Designing a minibinder against Peptidase M19

A tryptophan on a strand of the target, bacterial Peptidase M19, stands out in a site otherwise formed largely by helices and loops. The binder is an 85-residue miniprotein that meets this site mainly through its strands.

Target sequence: MDRLGMILDVTHLSDECFWQALDIHQGTVWASHSNCRALVPDPRQFDDDQIKGLIARGGVMGAALDAWMMVPGWTRGKTTPQEMGLKLEVICDHIDHVCQLAGNALHSGIGTDLDGGYGIEQTPEDLDTIADLARIPAMLGKRGYKEEDIANIMHGNYLRLLREAWAE

Starting binder sequence: SMHMIILPHSNLVVVEDSDAPYVGIMSRSYDDDGNEIFDVEVARVDKDGNVTVHKIRVRVDKDGNITVTVEDDDDLDVTVEVVHQ

In silico complex, binder last:
Amino acid sequence: MDRLGMILDVTHLSDECFWQALDIHQGTVWASHSNCRALVPDPRQFDDDQIKGLIARGGVMGAALDAWMMVPGWTRGKTTPQEMGLKLEVICDHIDHVCQLAGNALHSGIGTDLDGGYGIEQTPEDLDTIADLARIPAMLGKRGYKEEDIANIMHGNYLRLLREAWAE
Amino acid sequence: SMHMIILPHSNLVVVEDSDAPYVGIMSRSYDDDGNEIFDVEVARVDKDGNVTVHKIRVRVDKDGNITVTVEDDDDLDVTVEVVHQ
């Protein structure tokens, strides 16, 4: 099996390191699980300039399902989904923000990062099993995304980047 | 059949040739012999709205050989690529 390209994952990078990495790396980039600082004002999230920078490189930003990254005011390990009323559909707010900045649905994806090991108390209250994630397409449909856009967000955008990286 | 691409560094499972929206999660562990183990769950939705969840164990030995076990579905053909960066 021959892999010709290298994909840079900018998740977890500080703001300074993010821009340095984009400046140095000439190939494919993505953020496998990062959310929007405009919605959750924390340095772990990407601000609008970083999101636009990723979009300009043809990258994809995977919306994360870790509760503290989805809504402001969450203290990991202490806050519960029930006390905040956190719903799975909030992930669509982060997807919408990326797509609005891009003007299309080619730069957002689902970054589940549900490393099987963290408990349901750190995810939306209506996310108990992986089958619950299957409701995301319908949620996107209600927001006006077309079937092609939904397929791209759910997996096609990641596949596009993989194919591009492997073609190099 | 199902083709899975596992990117452990990114905690990402990408399903190729899916007829339905992709949803996957995975966790990584190691067995007593040092083989890399990925436990993957994939939820697929067909055109009628039916949800199928597949639980898949992927073992990568020290030589890079991949063994795939599909829980409760001997007929599902799964090919797997593991991409370490």
């Amino acid at each position: 099996m021959d892999r010709l390209g290298m994909i840079l994952d900018v998740t977890h990078l500080s703001d300074e390191c993010f821009w340095q990495a984009l400046d140095i790396h000439q190939g494919t980039v993505w953020a496998s699980h990062s959310n929007c600082r405009a919605l959750v004002p924390d340095p772990r999230q990407f601000d609008d300039d970083q999101i636009k920078g990723l979009i300009a490189r043809g990258g994809v930003m995977g919306a994360a399902l870790d509760a503290w990254m989805m809504v402001p005011g969450w203290t990991r390990g202490k806050t519960t989904p029930q006390e905040m009323g956190l719903k799975l559909e909030v992930i669509c707010d982060h997807i919408d923000h990326v797509c609005q900045l891009a003007g299309n649905a080619l730069h957002s994806g689902i970054g589940t990062d549900l490393d099987g090991g963290y408990g349901i108390e750190q995810t939306p209250e209506d996310l108990d099993t992986i089958a619950d994630l299957a409701r995301i397409p319908a949620m996107l449909g209600k927001r006006g995304y077309k079937e092609e856009d939904i397929a791209n967000i759910m997996h096609g955008n990641y596949l596009r980047l993989l194919r591009e990286a492997w073609a190099e | 059949s199902m083709h899975m691409i596992i990117l452990p560094h990114s905690n990402l499972v990408v399903v190729e040739d899916s007829d339905a929206p992709y949803v996957g999660i995975m966790s990584r562990s190691y067995d007593d012999d040092g083989n890399e183990i990925f436990d993957v769950e994939v939820a697929r939705v067909d055109k009628d709205g039916n949800v199928t969840v597949h639980k898949i164990r992927v073992r990568v030995d020290k030589d890079g050989n991949i063994t795939v076990t599909v829980e409760d579905d001997d007929d599902l053909d799964v090919t797997v690529e593991v991409v370490h960066q």

All structures and effects on binding described here are computed, not measured. Each trial modifies the running best, initially the starting binder. Target residues are labelled as such, and all others belong to the binder.

Trial 1. V23I enlarges a third-strand valine that rests on target L133 and M154. Would this variant be predicted to improve on the running best?

Result: No, it is a lateral change. I23 reaches target I110 but leaves target M154, apparently an even trade.

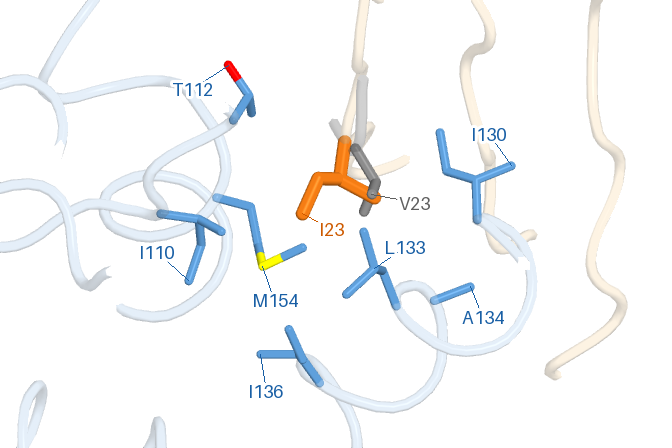
V23I near target I110, L133 and M154, with the old side chain gray, the new one orange and target residues blue. In every panel, a dashed line is a polar contact in that particular model; the text follows the consensus of the predictions, so the two can differ.

Trial 2. V45I adds a methyl group on the fourth strand, against target A134. What is the expected affinity change?

Result: None to speak of. I45 also touches target P137, but the substitution is not kept.

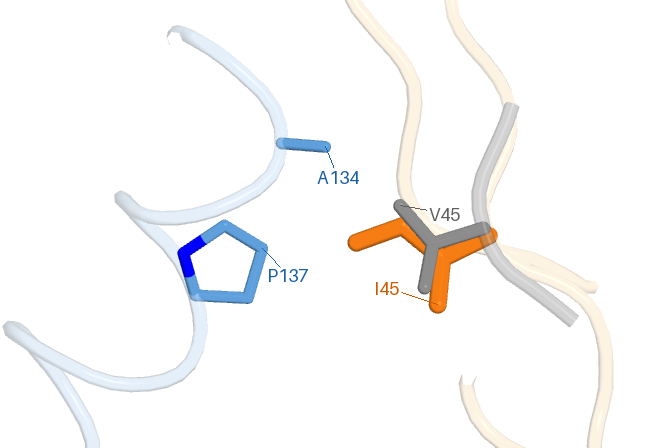
V45I beside target A134 and P137.

Trial 3. L7N replaces a first-strand leucine lying on target W30 and L162, Y22E a tyrosine grazing target M154 and H155, and E81R a glutamate paired with target R3. Is predicted binding better or worse?

Result: Worse. N7 makes little contact, E22 stays peripheral, and R81 trades the salt bridge for contact with target W166. Binder S10 also loses its hydrogen bonds to the target. Lost nonpolar packing and lost charge pairing may both contribute.

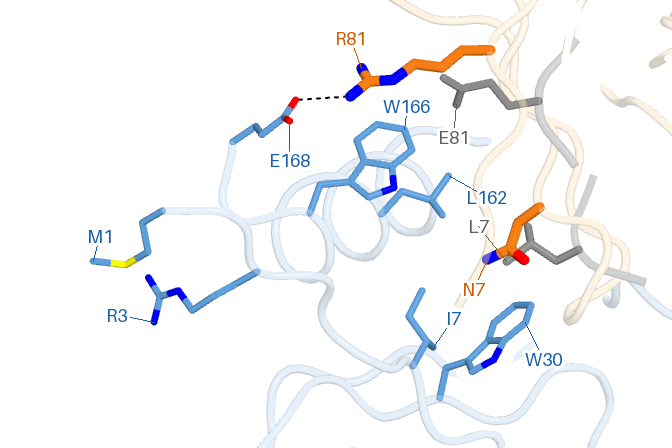
E81R and L7N with target R3, W30, L162 and W166.

Trial 4. E16K reverses the charge of a loop residue that touches target L159 and forms a salt bridge with target R163. Would the swap improve modelled binding?

Result: No, it is a sideways move. K16 still touches target L159 while placing like charge near target R163, so the salt bridge seems dispensable.

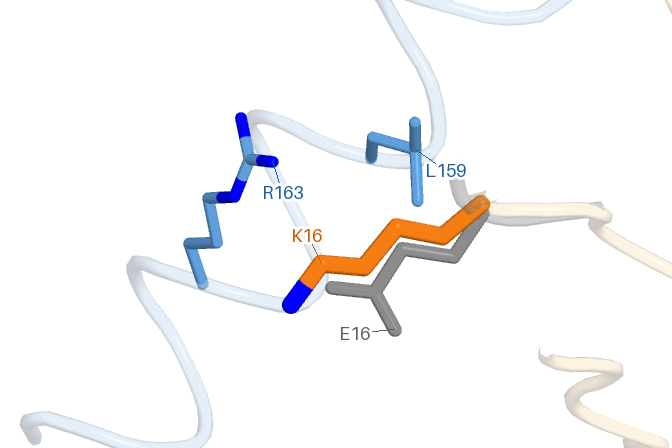
E16K beside target L159 and R163.

Trial 5. S10A replaces a loop serine hydrogen-bonded to target D9, W30 and S32, while Y22F removes a hydroxyl near target M154 and H155. How is affinity expected to change?

Result: Hardly at all. A10 rests on target W30 and F22 on target H155, perhaps offsetting the lost hydrogen bonds.

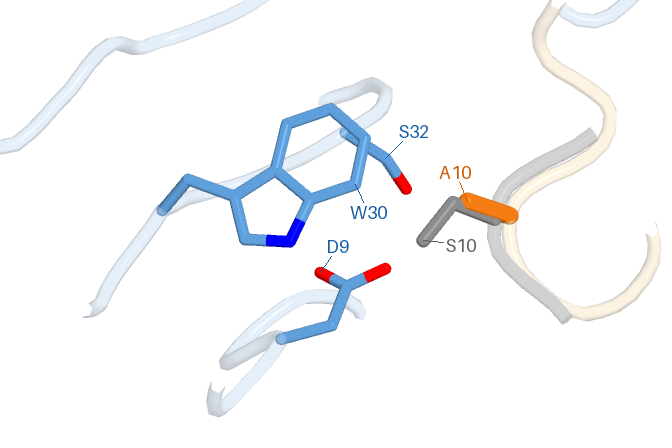
S10A with target D9, W30 and S32.

Trial 6. E41R reverses a fourth-strand charge lying against target I130. Is the variant predicted to bind better or worse?

Result: Neither, it is about the same. R41 keeps that contact, which probably depends on the side chain's carbon stem more than its charge.

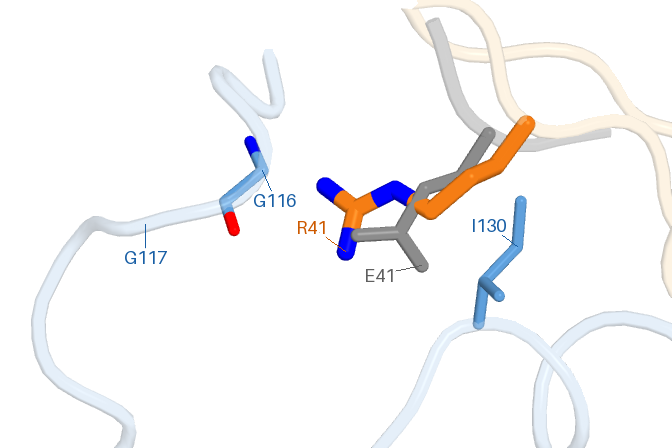
E41R near target G116, G117 and I130.

Trial 7. E41P puts proline in place of the same glutamate on target I130. Would this be a predicted improvement?

Result: No, a setback. P41 keeps the contact, but P21 loses target M154 and V23 loses target L133. Proline lacks a backbone amide hydrogen and may distort the sheet.

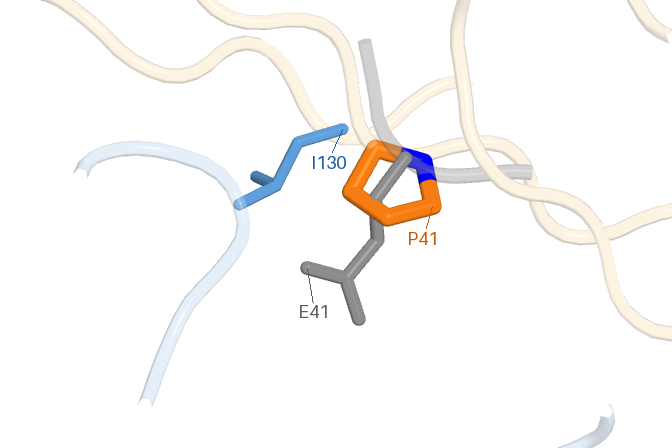
E41P beside target I130.

Trial 8. E41Q makes the glutamate on target I130 a neutral amide. What is the expected affinity change?

Result: None of note. Q41 touches the same residue, again suggesting that charge matters little here.

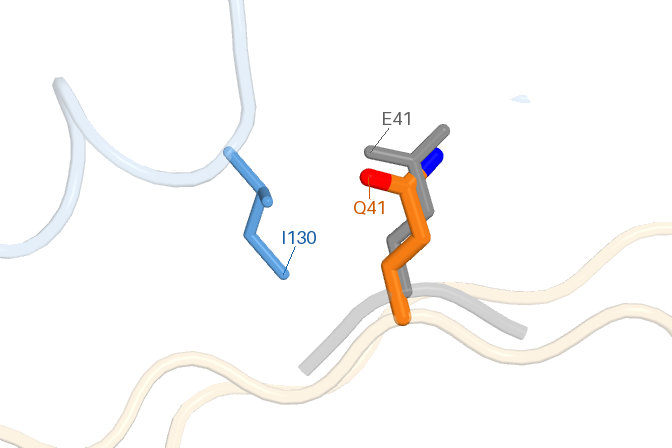
E41Q beside target I130.

Trial 9. N11D replaces a second-strand asparagine hydrogen-bonded to target D113, and E41K replaces the glutamate on target I130. Does modelled binding rise or fall?

Result: Neither. D11 puts like charge near target D113 and K41 only brushes target I130, yet both seem tolerated. The starting binder remains the running best.

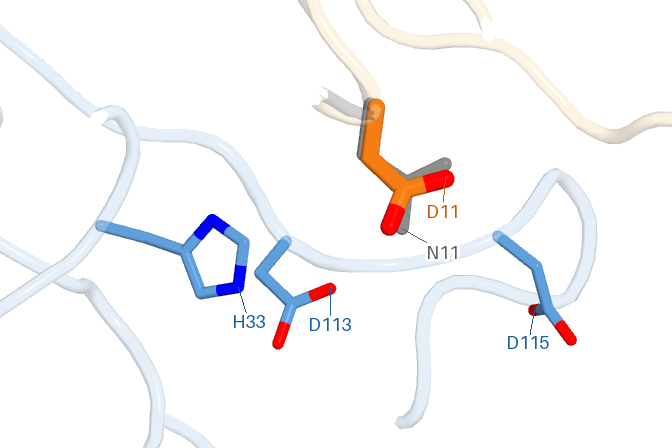
N11D with target H33, D113 and D115.

Trial 10. P21Y, V23I and G24A alter the third strand. P21 touches target P137 and M154, V23 touches target L133 and M154, and G24 makes a backbone hydrogen bond to target T112. Would the swap improve predicted binding?

Result: Yes, and it becomes the running best. Y21 lies across target P137, I150 and A151, and I23 contacts target I110, L133 and M154, although A24 loses the hydrogen bond. Larger side chains plausibly fill this nonpolar patch better. V23I alone changes little, so the gain appears to need at least one of its companions.

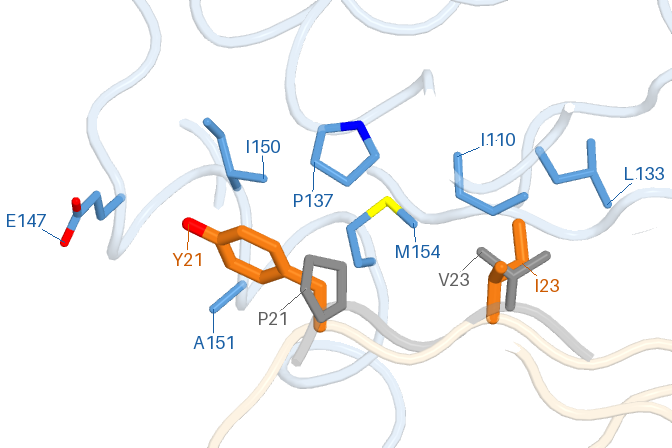
V23I and P21Y with target I110, L133, P137, I150, A151 and M154.

Trial 11. I5N replaces a first-strand isoleucine against target L162 and W166, and Y22R replaces the tyrosine skirting target M154 and H155. What affinity change is expected?

Result: A decrease. N5 loses target W166, while R22 stays marginal. A polar amide probably suits this hydrophobic surface poorly, though the two substitutions are not separated.

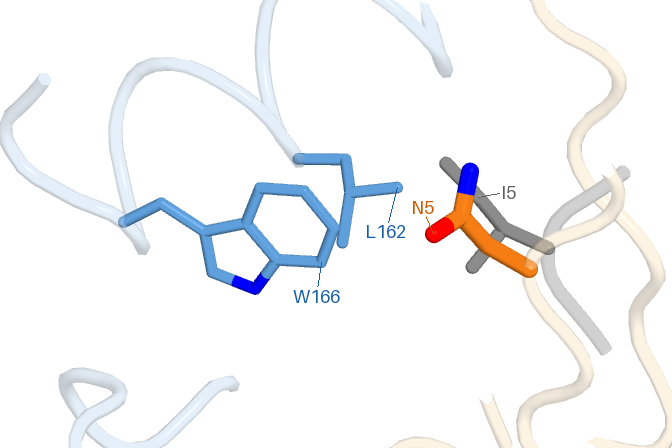
I5N beside target L162 and W166.

Trial 12. M2L changes a first-strand methionine with no lasting target contact. Is predicted binding better or worse?

Result: Better, and the substitution is carried forward. L2 makes no lasting contact either. Elsewhere, N11 and A24 regain hydrogen bonds to target D113 and T112, while other polar contacts, including the E16 salt bridge, disappear. The contacts do not clearly explain the gain.

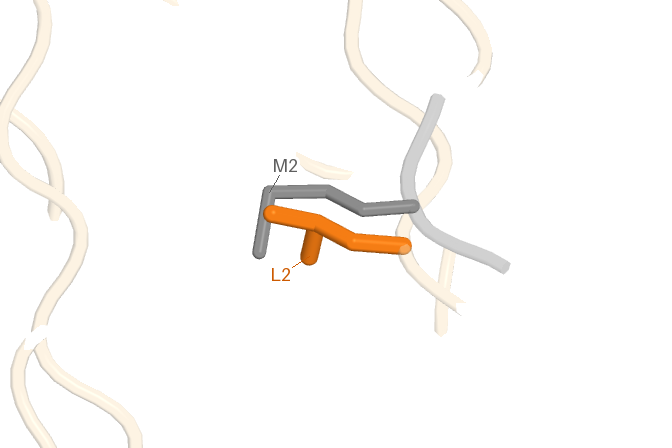
M2L, with no target residue close enough to be drawn.

Trial 13. I6L changes a first-strand residue with no stable target contact, and V45I enlarges the valine on target A134. Would this pair be predicted to improve on the running best?

Result: Yes, an improvement, and both are kept. L6 remains out of contact and I45 still rests on target A134, so the contacts offer no explanation. V45I alone is neutral in the starting binder, which leaves I6L, the pairing or the changed background as possible causes.

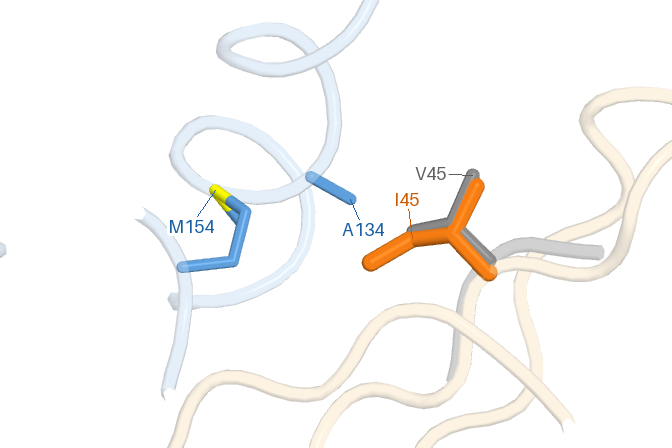
V45I near target A134 and M154.

Trial 14. L7Q replaces the leucine on target W30 and L162, Y21H the tyrosine on target P137, I150 and A151, and I45T the isoleucine on target A134. What is the expected affinity change?

Result: A large decrease. Q7 loses target L162. H21 keeps the tyrosine's partners and adds a hydrogen bond to target E147, while T45 bonds to the backbone of target A134. The new polar bonds apparently cannot repay the loss of hydrophobic surface.

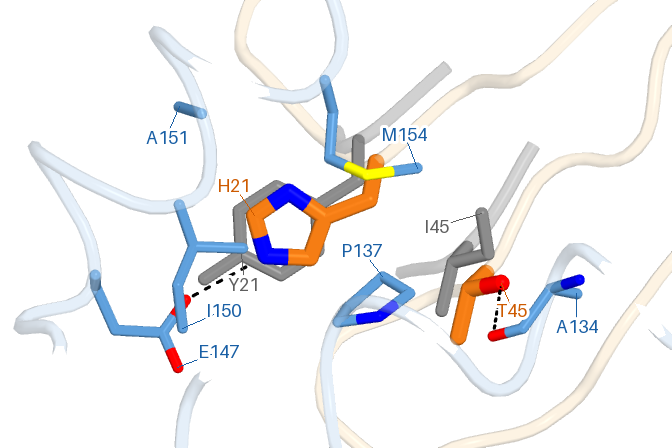
Y21H and I45T with target A134, P137, E147, I150 and A151.

Trial 15. A20N changes a loop alanine grazing target H155, V83I a seventh-strand valine on target W166, and Q85W the terminal glutamine brushing target M6 and I7. Is the variant predicted to bind better or worse?

Result: Far worse. N20 and I83 keep similar contacts, and W85 spreads over target L4, I7 and W30. However, Y22 leaves target H155 and E81 loses its salt bridge to target R3. Accommodating the bulky ring may shift the binder, but the cause is uncertain.

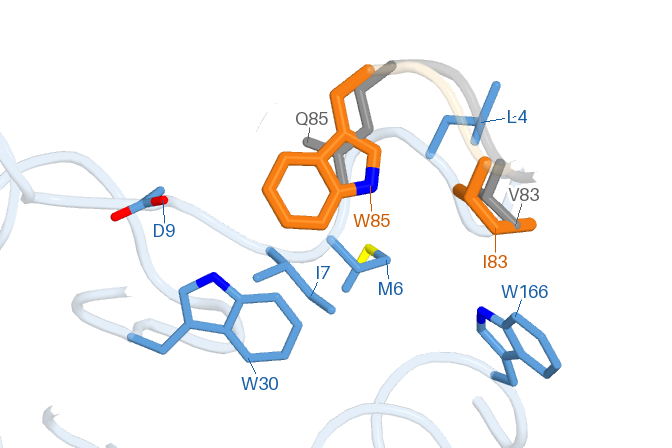
Q85W and V83I with target L4, I7, W30 and W166.

Trial 16. Y21E replaces the ring on target P137, I150 and A151, I25L a third-strand isoleucine on target T112, and E41Q the glutamate on target I130. Would the swap improve modelled binding?

Result: No, a major setback. E21 retains only target A151, although L25 adds target L114 and I130 and Q41 keeps its contact. With E41Q neutral earlier, a charge on the nonpolar patch is a likely cause, but I25L may contribute.

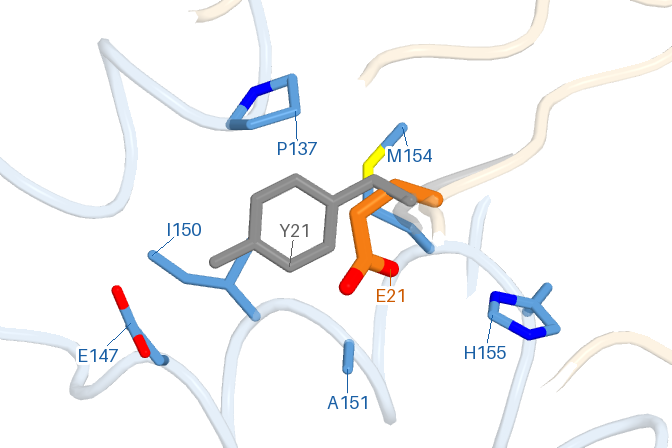
Y21E near target P137, E147, I150 and A151.

Trial 17. Y21W enlarges the ring on target P137, I150 and A151, while E81A removes the seventh-strand carboxylate paired with target R3. How is affinity expected to change?

Result: It falls sharply. W21 keeps those partners and adds target E147, while A81 loses contact. The missing salt bridge, an oversized ring or both could be responsible.

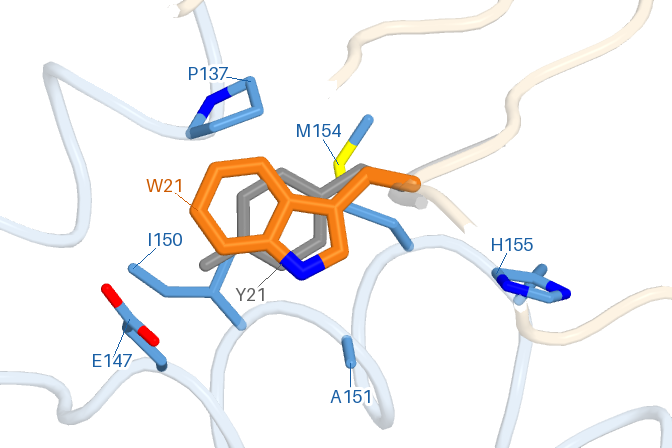
Y21W near target P137, E147, I150 and A151.

Trial 18. V14Y replaces a second-strand valine nestled against target Y158, L159 and L162. E16A shortens the glutamate on target L159, and V53Q replaces a fifth-strand valine on target I130. Is predicted binding better or worse?

Result: Much worse. Y14 loses target L159, A16 scarcely reaches it, and L12 leaves target Y158, while Q53 stays on target I130. Tyrosine may be too large to sit closely against this helix, though the other substitutions could share the cost.

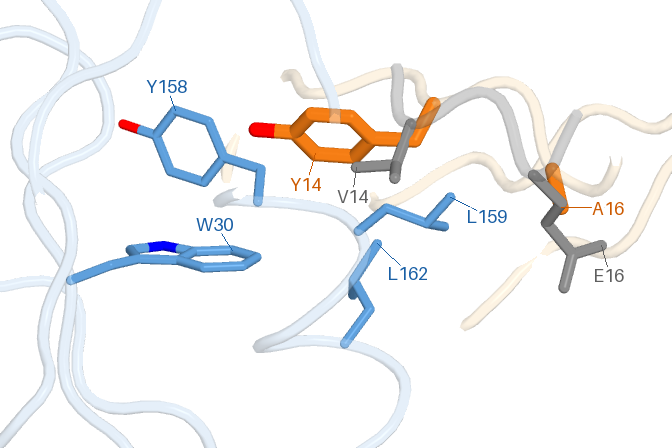
V14Y and E16A with target W30, Y158, L159 and L162.

The best design overall comes from trial 13. It carries M2L, I6L, P21Y, V23I, G24A and V45I, and is predicted to bind far better than the starting binder, with a confidently modelled interface.

Final binder sequence: SLHMILLPHSNLVVVEDSDAYYIAIMSRSYDDDGNEIFDVEVARIDKDGNVTVHKIRVRVDKDGNITVTVEDDDDLDVTVEVVHQ

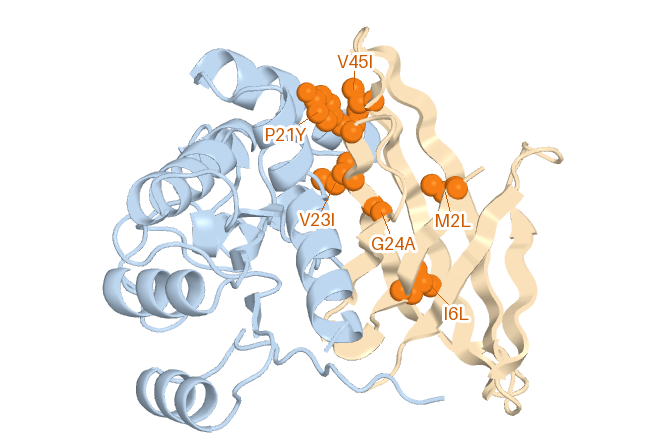
The final complex, with the target pale blue, the binder pale orange and side chains that differ from the start as orange spheres.

The predictions favor a binder that covers the target's nonpolar patches with well-fitted hydrophobic side chains. Aliphatic I5, L7, L12 and V14 cover target W30, Y158, L159, L162 and W166. Tyrosine at 21 and isoleucine at 23, alongside A24, cover the patch around target L133, P137, I150 and M154, while A43, I45, V51 and V53 meet target I130 and A134.

Among polar contacts, glutamate at 81 opposite target R3 looks worth keeping, although it is never changed alone. Positions 10, 11, 16 and 41 appear more forgiving. The predictions disfavor proline at 41 and, on the evidence of combined substitutions, polar replacements at 5, 7, 21 and 45 and extra bulk at 14, 21 and 85. They favor preserving the hydrophobic fit over simply adding contacts.